User: The target is a DUF1697 domain-containing protein from Chitinophagaceae.

Target sequence: MGNYIAFHRAINVSGSKIIKMEHLRTMFADMGFKNVASYIQTGNVYFETKATDTDKLAKKIESHLEKELGFEVETFVYTVEELAQVIKKDPFKKIEDDGNAVIYIGFLQSEPEKELVEKLYTYNSDVDTFKVLGKVLYILRYRDKGKSIMTPGFIEKKLKMKCTTRNRKTIHKLLDLYGQ

Starting minibinder: NKLKLIIEFVLDYLKQTGDIKKYKLFKKKFDLIKDSKDEKKYSKLIKDIKKIVKGNDELYKLVKV

Computed backbone of the complex, before any changes:
Amino acid sequence: MGNYIAFHRAINVSGSKIIKMEHLRTMFADMGFKNVASYIQTGNVYFETKATDTDKLAKKIESHLEKELGFEVETFVYTVEELAQVIKKDPFKKIEDDGNAVIYIGFLQSEPEKELVEKLYTYNSDVDTFKVLGKVLYILRYRDKGKSIMTPGFIEKKLKMKCTTRNRKTIHKLLDLYGQ
Amino acid sequence: NKLKLIIEFVLDYLKQTGDIKKYKLFKKKFDLIKDSKDEKKYSKLIKDIKKIVKGNDELYKLVKV
């Protein structure tokens, strides 16, 4: 039995793609997943299953949700162990989230092409610092250094793929709640 | 009512993340209007919420810009 977290892209944003967390949990249970739980309204769903292929799990979830909701919900699936490694490998781990310095974790559909990553790094500044490790994007933002260029559209345009971001604090909370 | 549901999502977020001060503030304001059919009351509260939570990107996304 494997332990997984699903991250849903762009649900409950500005009154669009509205999904109640109770309904979301029910849809996961209907797919045969066990011990389903969720954290906050951005779509962070813990579940257990014997299946082991996270890409196939993401596709199964996306297909089921689209059938039930009538709209597409891009979904990213990680094992709890993989998320622990995301935090362990964080290039900004020595920087405290203090409200001015804020760290974000971006989940990518695949490992982006090296040339796209190098182009993204040309936007690093006193305000925003980007780092890509595999299919994970780390973002450091200093709110007192100026206006950030970090938007969902910017990241997806530069890396040519879908992305969903979470505060690093949210990933820590998920590991506290569901870590073994 | 969509606007009412958005406020409920914000309250649930604040409760789950442990921001008790903001939770109590907005819960009190919401309880005064939650039975109203006047959408302007919900829009006014959403405007207040947006101003205060602007520094939290996850929470700000739940409300209109």

Advisor: All structures and binding outcomes here are computer predictions, not measurements.

User: What does E58K do? The binder's E58, in helix 4, lies against the target's N167 and hydrogen-bonds to its backbone and to T170.

Advisor: The modelled interaction gets much weaker, and the mutant cannot be placed reliably on the target. Lysine probably brings an unwelcome positive charge toward a patch that already holds the target's R141 and R143. The starting design remains the reference.

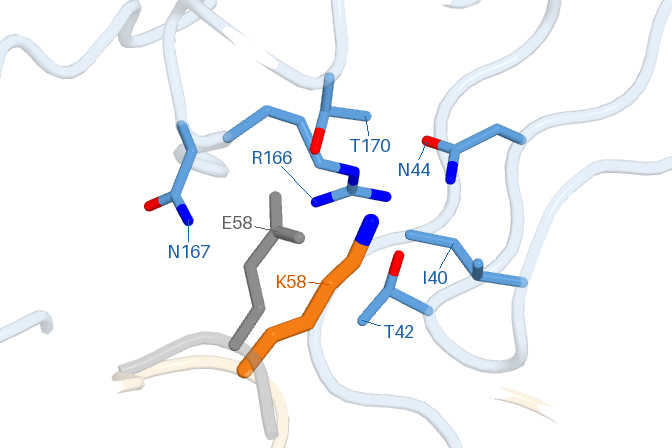
E58K, overlaid on the earlier pose near the target's N167 and T170, with the old side chain gray, the new one orange and target residues blue. These views use one predicted model apiece and draw its polar contacts as dashes; some don't hold up in repeat predictions, and the text doesn't count them.

User: And D12E? The binder's D12, in helix 1, only grazes the target's Q41.

Advisor: This strengthens the modelled interaction and becomes the reference. E12 makes no lasting contact, and several hydrogen bonds shift elsewhere, so the contacts don't explain the gain. Glutamate generally suits a helix better than aspartate, which may help.

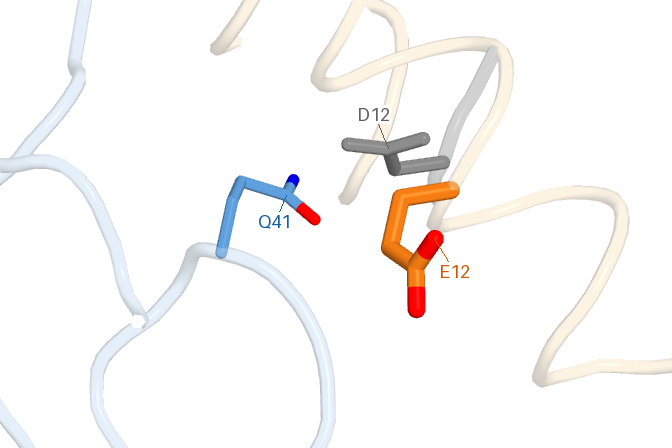
D12E beside the target's Q41.

User: What about F9N? The binder's F9, in helix 1, nestles among the target's N12, I18, K20 and Q41.

Advisor: The modelled interaction weakens, so F9 stays. Asparagine hydrogen-bonds to the target's N12 and touches Q41, but leaves I18 and K20. A small polar group apparently cannot replace the ring's broad nonpolar surface.

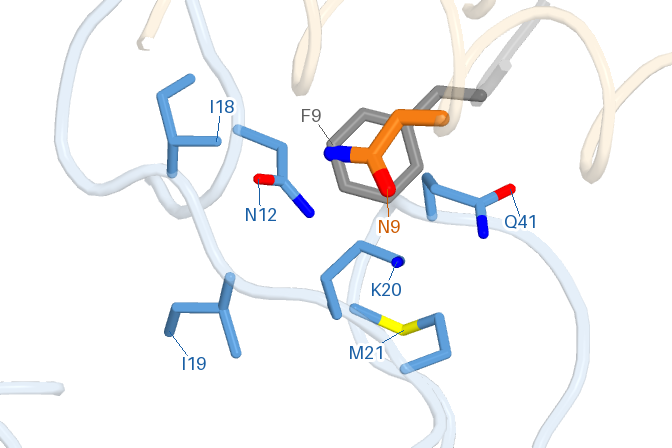
F9N among the target's N12, I18, K20 and Q41.

User: Suppose L5D comes with K61M. The binder's L5, in helix 1, rests on the target's K20, while K61, in helix 4, shares a backbone hydrogen bond with the target's S14.

Advisor: The modelled interaction is far weaker, and neither swap is kept. D5 forms a salt bridge with K20, and M61 retains the backbone bond. Losing leucine's nonpolar surface and helix preference may outweigh the charge pair, but the two swaps cannot be separated.

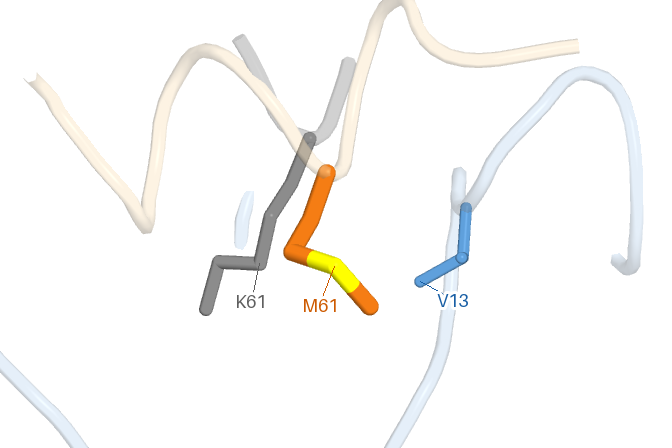
K61M near the target's V13.

User: How about Q16E with E58Q? The binder's Q16, in helix 1, touches the target's Y39 and I40 and bonds to I40's backbone. E58 now meets the target's N167, with hydrogen bonds to Q41 and T170.

Advisor: The modelled interaction hardly changes, and the reference stands. E16 keeps the I40 contacts, while Q58 bonds to T170 and the N167 backbone. Position 58 seems not to require a negative charge, though the swaps could offset each other.

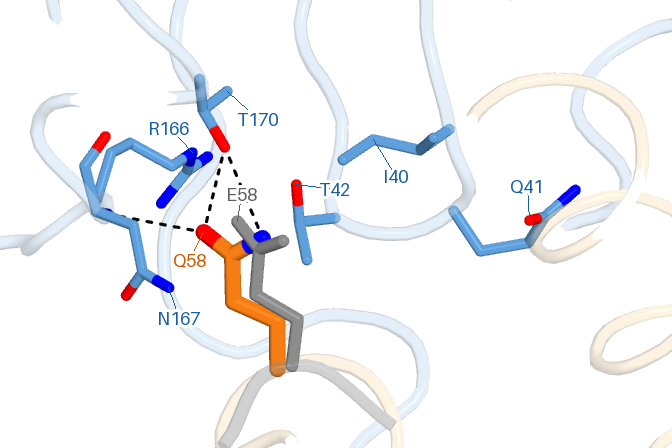
E58Q near the target's Q41, N167 and T170.

User: What happens with K61G, given the backbone bond from the binder's K61 to the target's S14?

Advisor: The modelled interaction holds level, so the swap is set aside. Glycine makes the same bond, suggesting that the lysine side chain adds little.

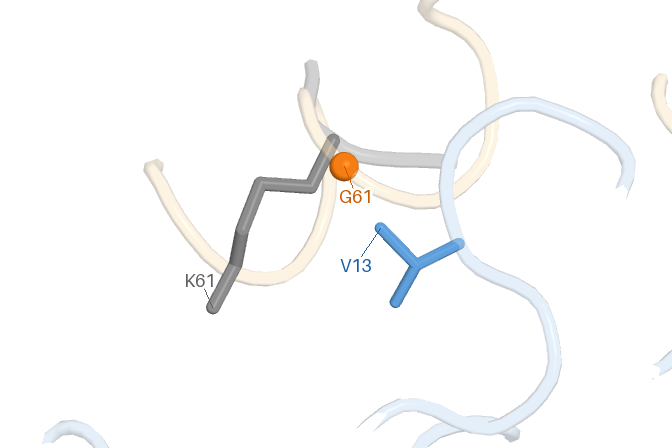
K61G near the target's V13.

User: And L5I with E58V? The binder's L5 leans on the target's K20, and E58 engages Q41, N167 and T170.

Advisor: There is no clear change in the modelled interaction or any new reference. I5 still meets K20, whereas V58 loses the hydrogen bonds and only skims the target's Q41, T42 and N167. Those bonds look dispensable, unless isoleucine compensates.

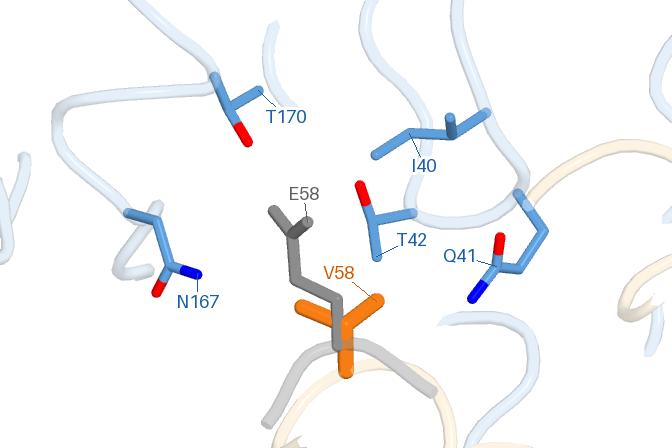
E58V near the target's Q41, T42 and N167.

User: What if K61G is paired with L62M? The binder's K61 bonds to the target's S14, and L62, in helix 4, sits against the target's N12 and Q41.

Advisor: The modelled interaction gets stronger, and both swaps enter the reference. G61 keeps the backbone bond, and M62 contacts only Q41. In helix 1, F9 gains the target's I19, while E12 and Y13 pick up contacts with Q41. Since K61G alone is neutral, methionine probably matters, alone or with glycine. Its flexibility may let the helices settle around Q41.

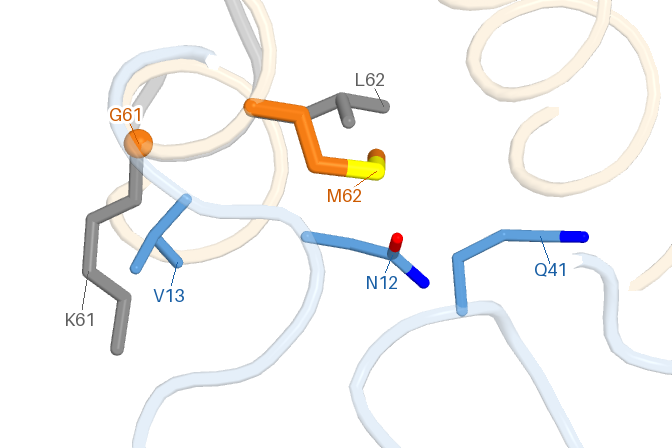
L62M and K61G near the target's N12, V13 and Q41.

User: How does Q16E fare alone? The binder's Q16 touches the target's I40 and bonds to its backbone.

Advisor: It leaves the modelled interaction about where it is, and Q16 stays. Glutamate preserves both contacts, so similar shape seems to count for more than charge here.

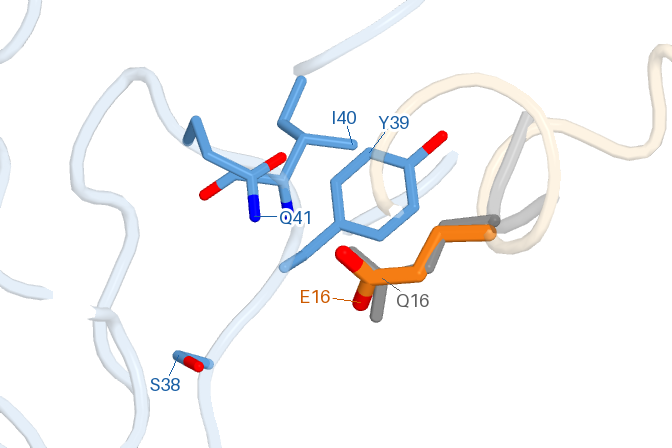
Q16E beside the target's Y39 and I40.

User: What about F9Y with D57E? The binder's F9 contacts the target's N12, I18, I19, K20 and Q41. D57, in helix 4, touches and hydrogen-bonds to the target's Y104 and forms salt bridges with R141 and R143.

Advisor: The result is a weaker modelled interaction, and both swaps are dropped. Y9 loses I19 and K20. E57 still touches Y104 and gains a backbone bond to N167, but gives up the Y104 hydrogen bond and the salt bridges. The added hydroxyl, the longer acid or both may fit poorly.

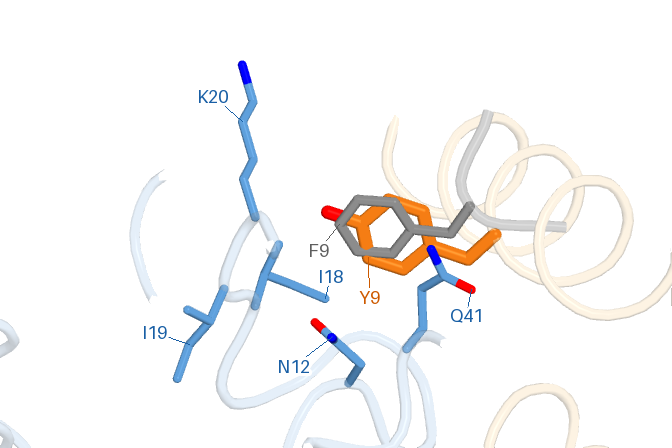
F9Y among the target's N12, I18, I19, K20 and Q41.

User: And I6V with E12M? In the binder's helix 1, I6 just brushes the target's G15, and E12 lies against Q41.

Advisor: The modelled interaction weakens sharply, so the reference is unchanged. V6 has no lasting contact and M12 still meets Q41, while the binder's F9 loses I19 and M62 loses Q41. The helices may sit less well, but these modest shifts don't explain so large a drop or single out either swap.

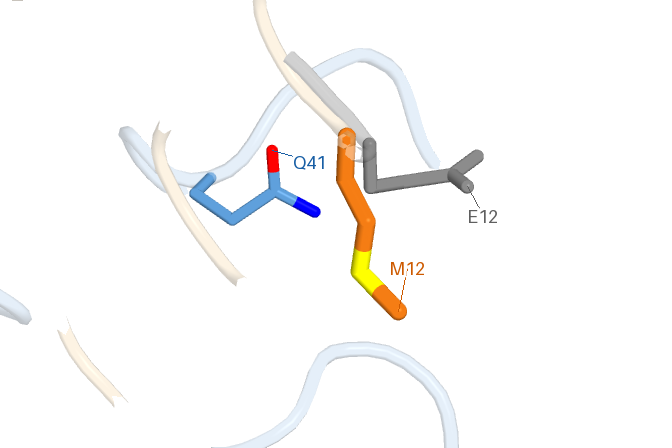
E12M beside the target's Q41.

User: What does E58D do? The binder's E58 currently touches the target's T42 and hydrogen-bonds to T170.

Advisor: A stronger modelled interaction makes this mutant the reference. D58 keeps T42 and loses the T170 bond, so no added contact accounts for it. Perhaps the shorter acid fits more easily while keeping a negative charge near the target's arginines.

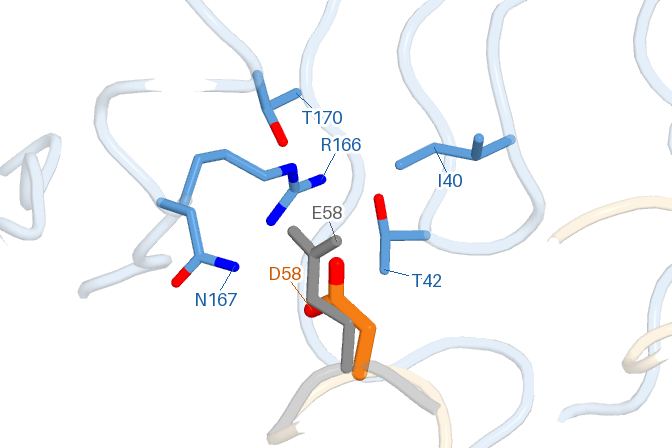
E58D near the target's T42, N167 and T170.

User: How about T17V? The binder's T17, in helix 1, has only glancing contact with the target's Y39 and I40.

Advisor: The modelled interaction is essentially the same, and T17 stays. The similarly sized valine is just as peripheral, which may be why the hydroxyl isn't missed.

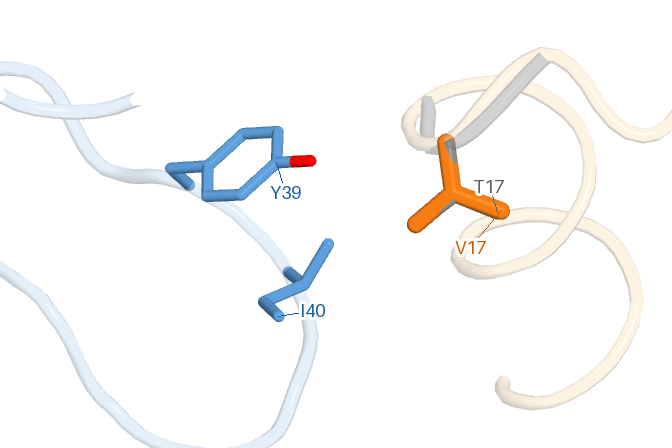
T17V near the target's Y39 and I40.

User: What about E12M with D57N? The binder's E12 now hydrogen-bonds to the target's Q41, and D57 holds Y104, R141 and R143.

Advisor: This pair greatly weakens the modelled interaction and is not kept. M12 scarcely reaches Q41. N57 still touches Y104 but loses the hydrogen bond and salt bridges. Removing that charge is a plausible cause, but E12M also appears in an earlier large drop, so D57N cannot take all the blame.

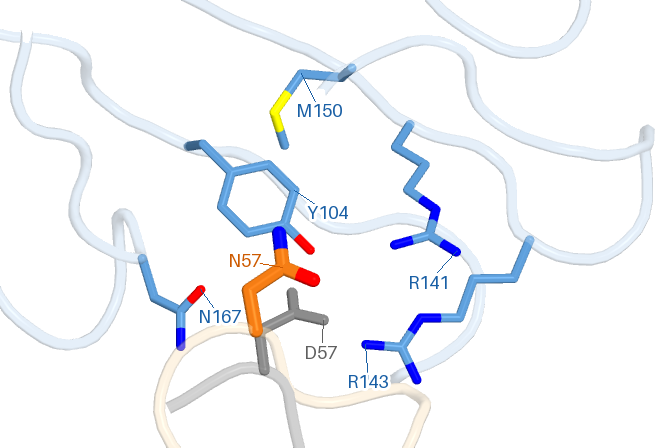
D57N near the target's Y104, R141 and R143.

User: And G61A? The binder's G61 meets the target's S14 backbone to backbone.

Advisor: The modelled interaction stays about even, and G61 remains. Alanine keeps the bond and adds contact with the target's V13, to no clear benefit. Again, the backbone seems to do the work.

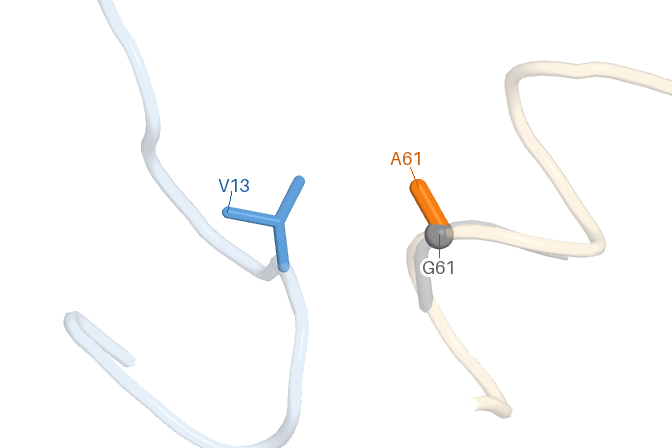
G61A beside the target's V13.

User: Which design is best overall, and what does this target want?

Advisor: The best carries D12E, E58D, K61G and L62M, and its predicted interaction is far stronger than the starting design's.

Final sequence: NKLKLIIEFVLEYLKQTGDIKKYKLFKKKFDLIKDSKDEKKYSKLIKDIKKIVKGNDDLYGMVKV

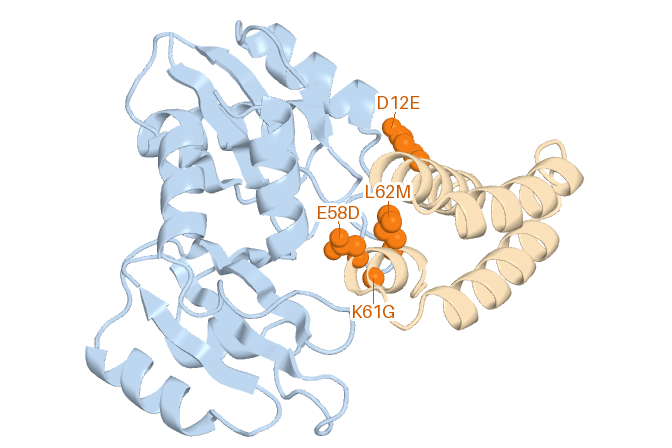
The whole final complex, with the target pale blue, the binder pale orange and side chains that differ from the start as orange spheres.

In binder helix 1, the predictions favor phenylalanine at 9 against the target's N12, I18, I19, K20 and Q41, glutamate at 12 beside Q41, and leucine or isoleucine at 5 against K20. The binder's Y13 and either glutamine or glutamate at 16 cover the target's I40.

In helix 4, they favor aspartate at 57 facing the target's Y104, R141 and R143, aspartate at 58 beside T42, and methionine at 62 against Q41. Position 61 bonds through its backbone and accepts glycine or alanine, as well as lysine in the earlier design.

The clearest swaps to avoid are lysine at 58 and asparagine at 9. L5D, I6V, F9Y, E12M, D57E, D57N and K61M are also suspect, though each is seen only in a pair.